Editing a minibinder against TtgW

The target was the uncharacterized HTH-type transcriptional regulator TtgW from Pseudomonas putida.

Target sequence: MARKTAAEAKETRQRIIDAALEVFVAQGVPDATLDQIARKAGVTRGAVYWHFNGKLEVLQAVLASRQHPLELDFTPDLGIERSWEAVVVAMLDAVHSPQSKQFSEILIYQGLDESGLIHNRMVQASDRFLQYIR

Starting binder sequence: SLEALRRLAKRRHDYLYEQMERAADLYLAYREAGDDEGADEAARDLFDNAIIFYSFLYGYSDFRRRRR

Structure prediction before any mutation:
């Protein structure tokens, strides 16, 4: 543990998260397994358990690591006046993304959790979207 | 039953998502035709449908939480 740097641990964790998104999209959350995620990430199942306590914690990390696809990127970091056209193009790209549709499906169909974390994520995404359109 | 409720929610989700896709497709068709007024109308329809979609997501999630 002290031999592995924090940066190396973060890189491994992120590979697991990226793999998990692909597995959840491909299999659906109920059918996805940690073994499938480990194989997709190129790590052992033990490495997955080092970072996560189970599939629910992996799902929470996936949701936290990606913005909702309809959370349009109008951040001040762009520093550019947002034209109506740019807003529309960003929305078109988000709506036509297969990942956006599956992401919202994950939130609705598979998102019942007792912690309320998925619910809170959906509220945040809705609030950000409504702010962008007014 | 909870399973029946989840199936209804998925059908509603899919329907509302399709409405956004249809508005997006219409926008592109108007842009291809050079019809700026039609494109503007389709863009507003897209945002209106997005508001309906997000209102559904929020309402469904809130309804599920309160049933505990």
């Amino acid at each position: 543990m002290a031999r592995k740097t924090a940066a190396e641990a973060k890189e491994t964790r992120q590979r697991i998260i990226d793999a998990a998104l692909e597995v959840f999209v491909a299999q659906g959350v109920p059918d996805a397994t940690l073994d499938q995620i480990a194989r997709k990430a190129g790590v052992t199942r033990g490495a997955v358990y080092w970072h996560f306590n189970g599939k629910l914690e992996v799902l929470q990390a996936v949701l936290a690591s990606r913005q909702h696809p309809l959370e349009l990127d109008f951040t001040p970091d762009l520093g550019i006046e947002r034209s109506w056209e740019a807003v529309v193009v960003a929305m078109l790209d988000a709506v036509h993304s297969p990942q956006s549709k599956q992401f919202s499906e994950i939130l609705i169909y598979q998102g019942l959790d007792e912690s309320g974390l998925i619910h809170n994520r959906m509220v945040q995404a809705s609030d950000r979207f409504l702010q962008y359109i007014r | 039953s909870l399973e029946a409720l989840r199936r209804l929610a998925k059908r509603r989700h899919d329907y509302l998502y399709e409405q956004m896709e249809r508005a997006a497709d219409l926008y592109l068709a108007y842009r291809e035709a050079g019809d700026d007024e039609g494109a503007d109308e389709a863009a507003r329809d897209l945002f209106d449908n997005a508001i309906i979609f997000y209102s559904f997501l929020y309402g469904y999630s809130d309804f599920r939480r309160r049933r505990r």

Every structure described here, like every gain, loss or lack of change in binding, was computed rather than measured.

The first variant changed the binder from R to Q at position 68, in its terminal loop, where the arginine had lain against target E114 and hydrogen-bonded to its backbone. Once this edit was introduced, the binder was predicted to be neither tighter nor weaker than the starting design, which remained the reference, the best design so far. The glutamine touched target L112 and D113 and bonded to the D113 backbone, apparently trading one backbone hydrogen bond for another of similar value.

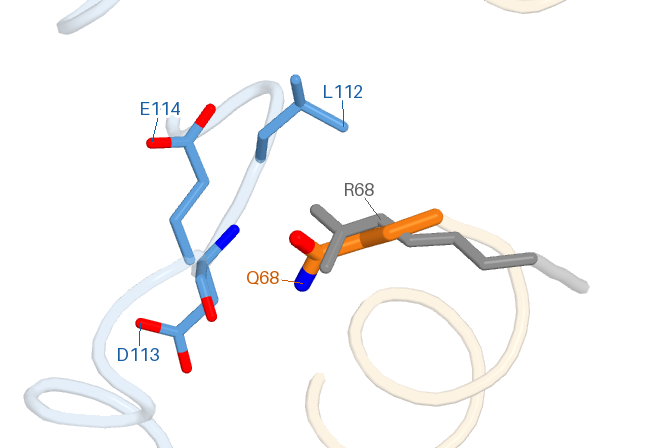
R to Q at position 68, with the old binder overlaid on the new pose, the old side chain in gray, the new one in orange, and target L112, D113 and E114 in blue. Throughout, dashed lines are the polar contacts of just the one model drawn; the discussion ignores those that don't recur across predictions.

The next variant combined S to L at position 61, in the binder's second helix, with R to Q at position 68. The serine had only grazed target H119 and M122, while the arginine had held target E114. The predicted outcome for binding was an improvement, and both edits entered the reference. The leucine settled against target L107 and G111, and the glutamine made only faint contact. Since the glutamine alone had been neutral, the gain probably came from the leucine, whose larger nonpolar side chain could reach surface that serine could not.

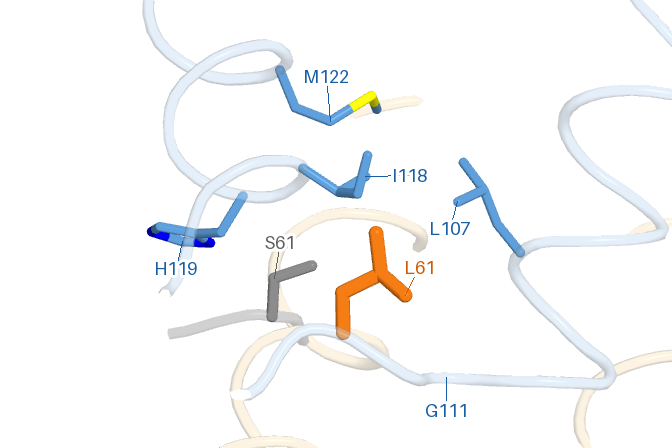
S to L at position 61, with target L107, G111, I118, H119 and M122.

In the binder's first helix, K to H at position 10 replaced a lysine that had rested against target E105. The computed affinity roughly equalled that of the reference, so the lysine stayed. The histidine hydrogen-bonded to E105, which suggested that either polar side chain could partner this acidic residue.

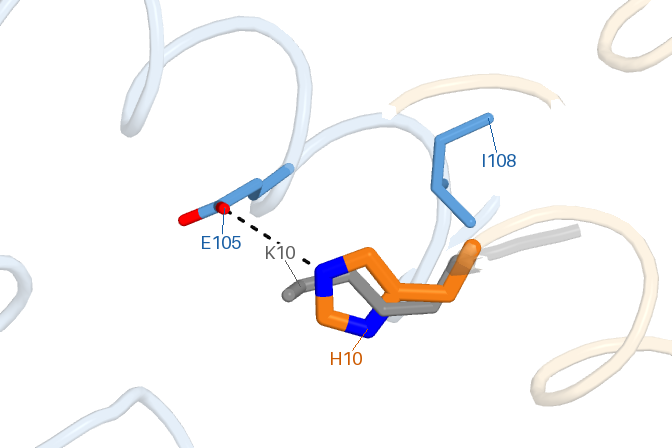
K to H at position 10, with target E105 and I108.

Another variant carried D to E at position 40, in the second helix, where the aspartate had scarcely reached target W84. With this edit, binding was expected to stay about the same, and it was not kept. The longer glutamate did lie against W84, but a charged side chain probably had little to gain from an aromatic surface.

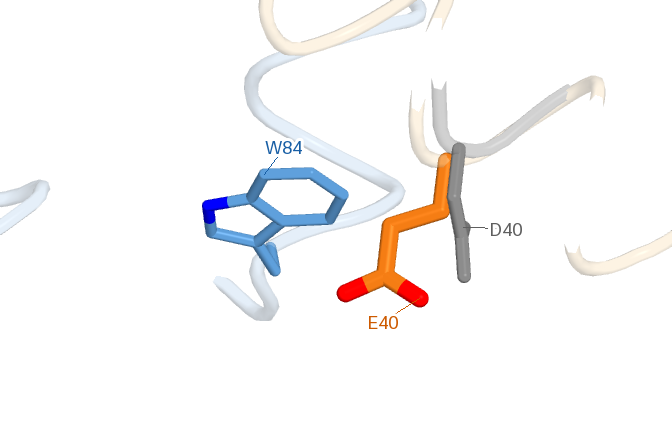
D to E at position 40, beside target W84.

The edit Y to W at position 17 altered a first-helix tyrosine that had touched target V95 and K101 and hydrogen-bonded to the V95 backbone. Once it was introduced, the modelled binder became neither tighter nor weaker, and the reference stood. The tryptophan preserved those contacts and added target H68, L70 and S100. Elsewhere, binder R31 lost its salt bridge to target E85 and binder A43 left target V88, so gains and losses may have cancelled in this setting.

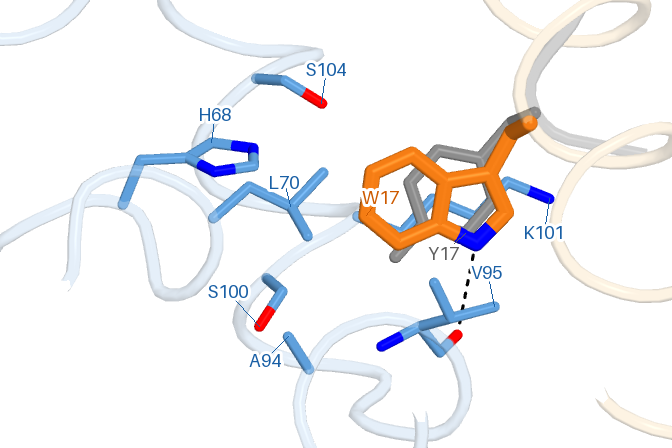
Y to W at position 17, with target residues including H68, L70, V95, S100 and K101.

Next came D to E at position 62, in the second helix, where the aspartate had leaned on target H119. The predicted outcome was no real change, and the aspartate was retained. The glutamate only brushed H119, which implied that this contact contributed little.

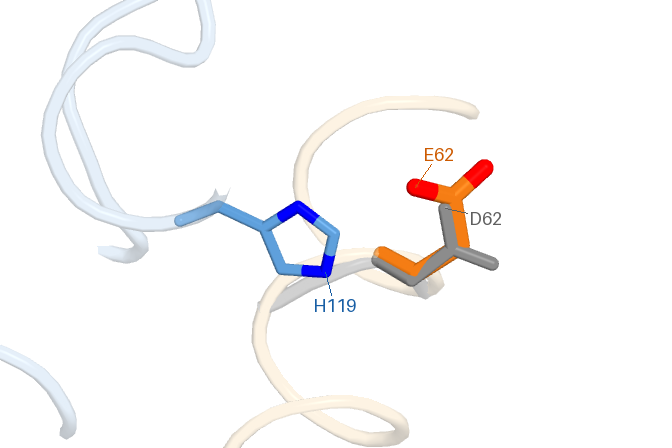
D to E at position 62, beside target H119.

The edit Y to I at position 27 removed a first-helix ring that had covered target V88 and L92. The affinity it conferred was computed to be about that of the reference, which was left unchanged. The isoleucine met the same residues, so this nonpolar patch seemed to accept aliphatic and aromatic partners alike.

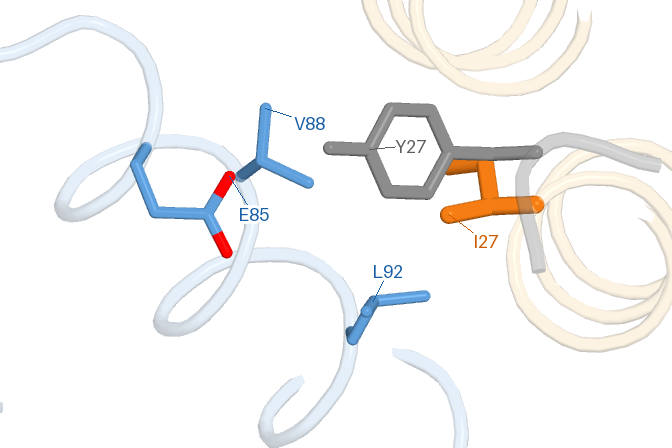
Y to I at position 27, with target E85, V88 and L92.

One helical turn along, R to K at position 31 replaced an arginine that had formed a salt bridge with target E85. With lysine there, binding was predicted to hold steady, and the arginine stayed. The lysine made the same bridge, so the shared positive charge probably made the two interchangeable.

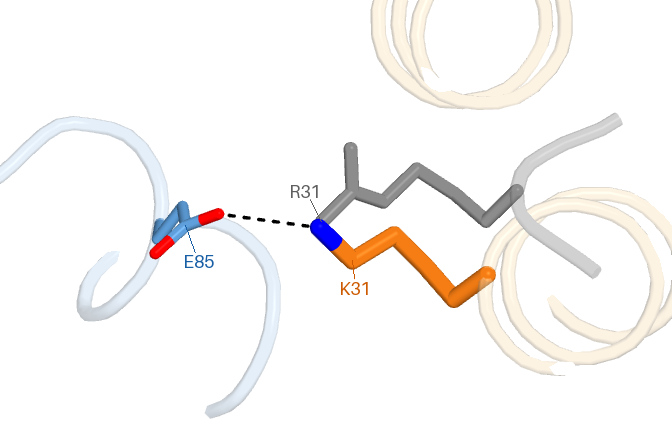
R to K at position 31, beside target E85.

In the same helix, D to Y at position 25 replaced an aspartate that had hydrogen-bonded to target H96. Once the tyrosine was in place, the binder was expected to bind about as tightly as before, and the edit was set aside. The tyrosine found no consistent partner on the target. The lost bond was evidently dispensable, as polar contacts often are when water can take their place.

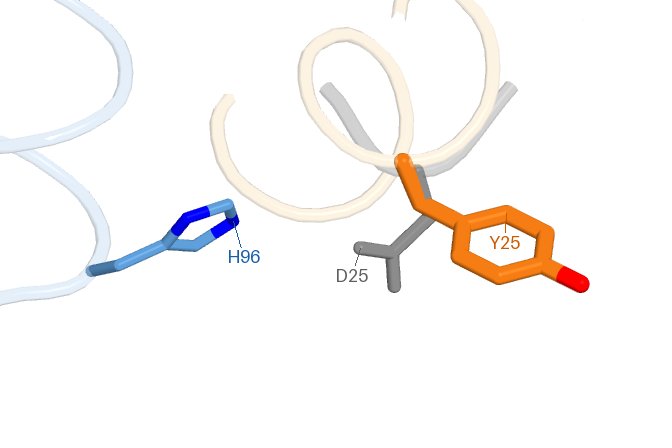
D to Y at position 25, with target H96.

Near the end of the second helix, the binder received R to M at position 64. The arginine had touched target G111 and hydrogen-bonded to the backbone of target Q110. The computed outcome was essentially no change, so the reference kept its arginine. The methionine stayed against G111 without the hydrogen bond. Binder R6 now bonded to the Q110 backbone instead, which may have compensated.

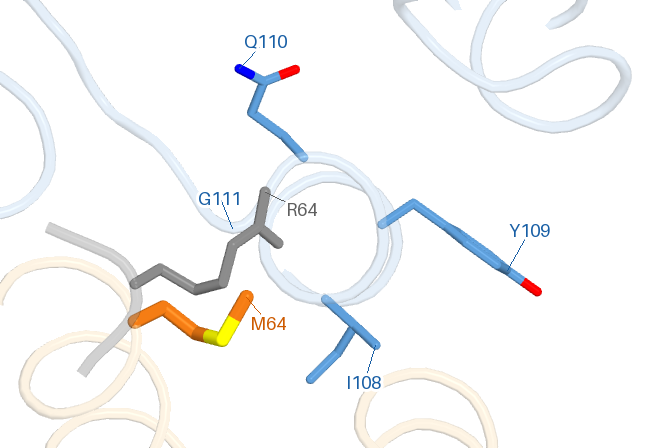
R to M at position 64, with target I108, Y109, Q110 and G111.

The edit L to M at position 28 exchanged a first-helix leucine that had sat against target L92. Its predicted affinity was on a par with that of the reference, and it was not carried forward. The methionine only skimmed target L92 and H96, suggesting that a snug fit here was not essential.

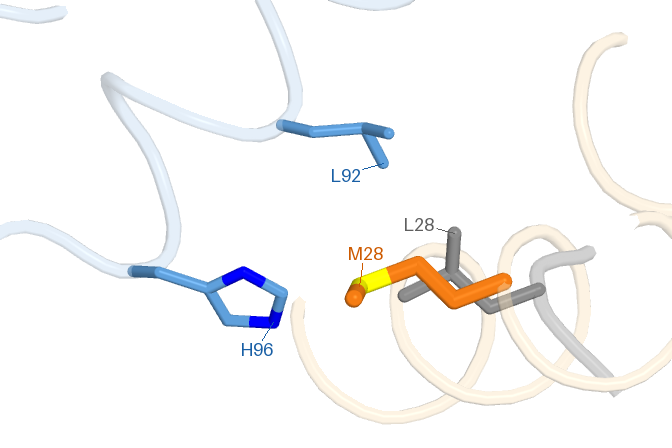
L to M at position 28, with target L92 and H96.

One variant paired Y to I at position 60 with R to Y at position 65, both in the second helix. Binder Y60 had pressed against target I108 and hydrogen-bonded to its backbone, whereas binder R65 had hardly met target D113 and H119. With both edits introduced, binding was predicted to weaken greatly, and neither was kept. The binder could not be placed reliably on the target, so there were no new contacts to interpret. Loss of the tyrosine's ring and hydroxyl was a plausible cause, but neither edit was tried alone, and the bulky newcomer at position 65 could also have been responsible.

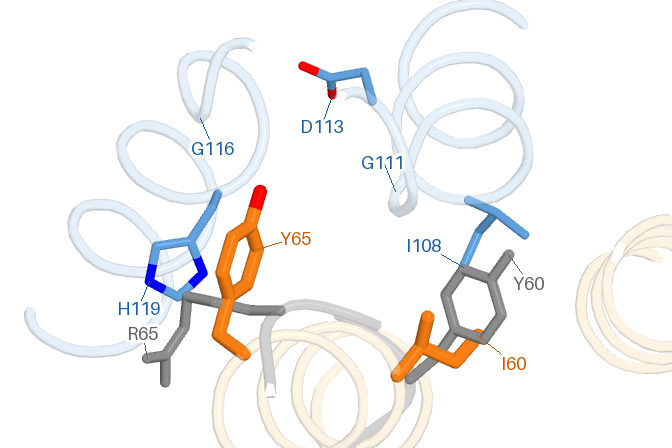
Y to I at position 60 and R to Y at position 65, with the old binder overlaid on the new pose and target I108, G111, D113, G116 and H119 drawn.

A pair in the first helix followed: R to I at position 6 and H to T at position 13. The arginine had lain along target Y109 and hydrogen-bonded to its backbone. The histidine had nestled among target K101, S104, E105 and I108, with a hydrogen bond to S104. Once these edits were introduced, the design became a weaker binder in the prediction, and the reference stood. The isoleucine still touched Y109, but the threonine reached only I108, and both hydrogen bonds were gone. The shorter side chains probably could not replace those polar links, although the blame could not be divided between them.

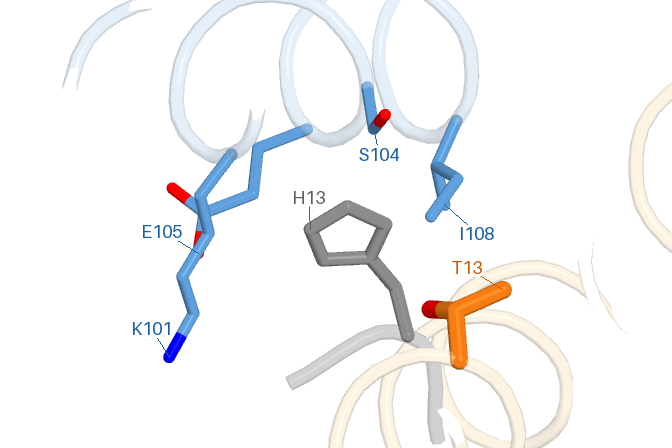
H to T at position 13, with target K101, S104, E105 and I108.

Back in the second helix, the edit Y to L at position 58 replaced a tyrosine that had contacted target V123. The predicted outcome was a slight improvement, and this variant became the reference. The leucine touched target H119 and M122 as well as V123, so a smaller nonpolar side chain seemed to fit this stretch of target helix somewhat better.

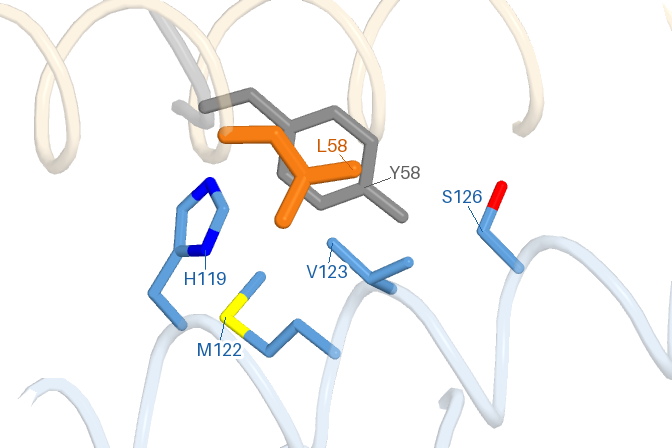
Y to L at position 58, with target H119, M122, V123 and S126.

That leucine, lying against target H119, M122 and V123, was then edited in turn: L to V at position 58. The computed affinity exceeded that of the reference, and the valine was carried forward. It kept M122 and V123, while binder L61 gained target I118 and H119 and binder Y54 gained target F129. The compact valine may have let its neighbors settle closer, which would fit the trend from tyrosine through leucine to valine.

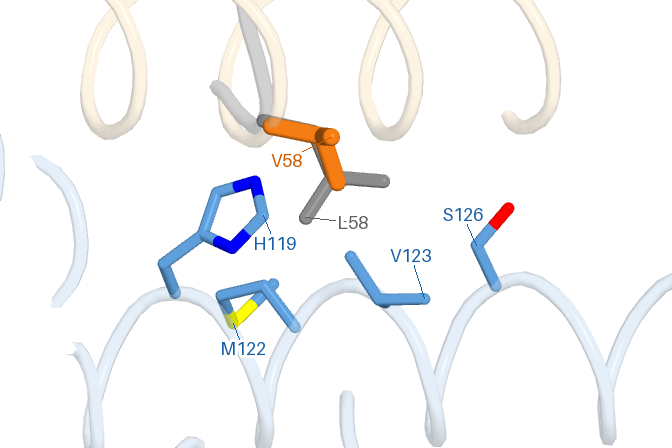
L to V at position 58, with target H119, M122, V123 and S126.

The edit Y to W at position 17 was then made on this reference. Here the tyrosine had touched target V95, S100 and K101, hydrogen-bonding to S100 and to the backbones of the other two. With tryptophan introduced, binding was predicted to improve, and the variant became the reference. The tryptophan kept those neighbors and the V95 backbone bond, gave up the other bonds, and spread onto target L70 and S104. Its broader ring probably buried more surface. Because the same edit had earlier been neutral, the benefit seemed to depend on valine having replaced tyrosine at binder position 58, though the contacts did not show how.

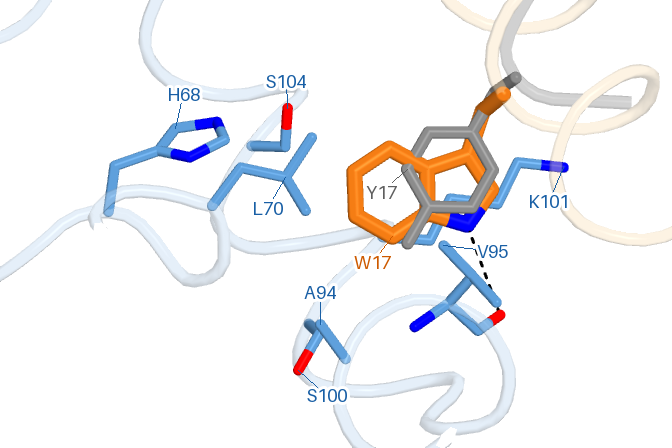
Y to W at position 17, with target residues including L70, V95, S100, K101 and S104.

This variant was the best overall and was predicted to bind far better than the starting design. It carried Y to W at position 17, Y to V at position 58, S to L at position 61 and R to Q at position 68.

Final binder sequence: SLEALRRLAKRRHDYLWEQMERAADLYLAYREAGDDEGADEAARDLFDNAIIFYSFLVGYLDFRRRRQ

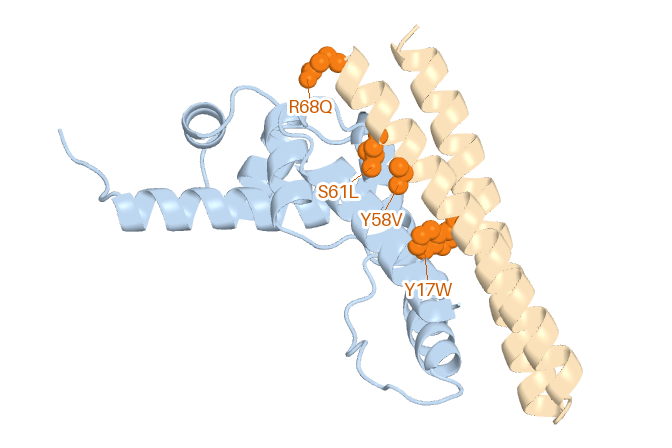
The whole final complex, with the target in pale blue, the binder in pale orange and the side chains that differ from the start as orange spheres.

Taken together, the predictions favored a binder that laid nonpolar side chains of suitable size against the target's helices. They favored a compact valine at position 58 against target M122 and V123, a leucine at position 61 against target I118, H119 and M122, and, alongside those two, a tryptophan at position 17 spanning target L70, V95 and K101. Binder F47, I51 and Y54 covered the surface around target F129, but they were never varied, so their importance was inferred from structure alone.

The predictions also favored keeping hydrogen-bonding side chains at binder R6, H13 and Y60, facing target Y109, S104 and I108 respectively. The changes to avoid were the paired replacements at positions 6 and 13 and, above all, at positions 60 and 65. The single edits at binder positions 10, 25, 27, 28, 31, 40, 62, 64 and 68 left predicted binding about where it was, so those sites appeared to offer some freedom but little gain.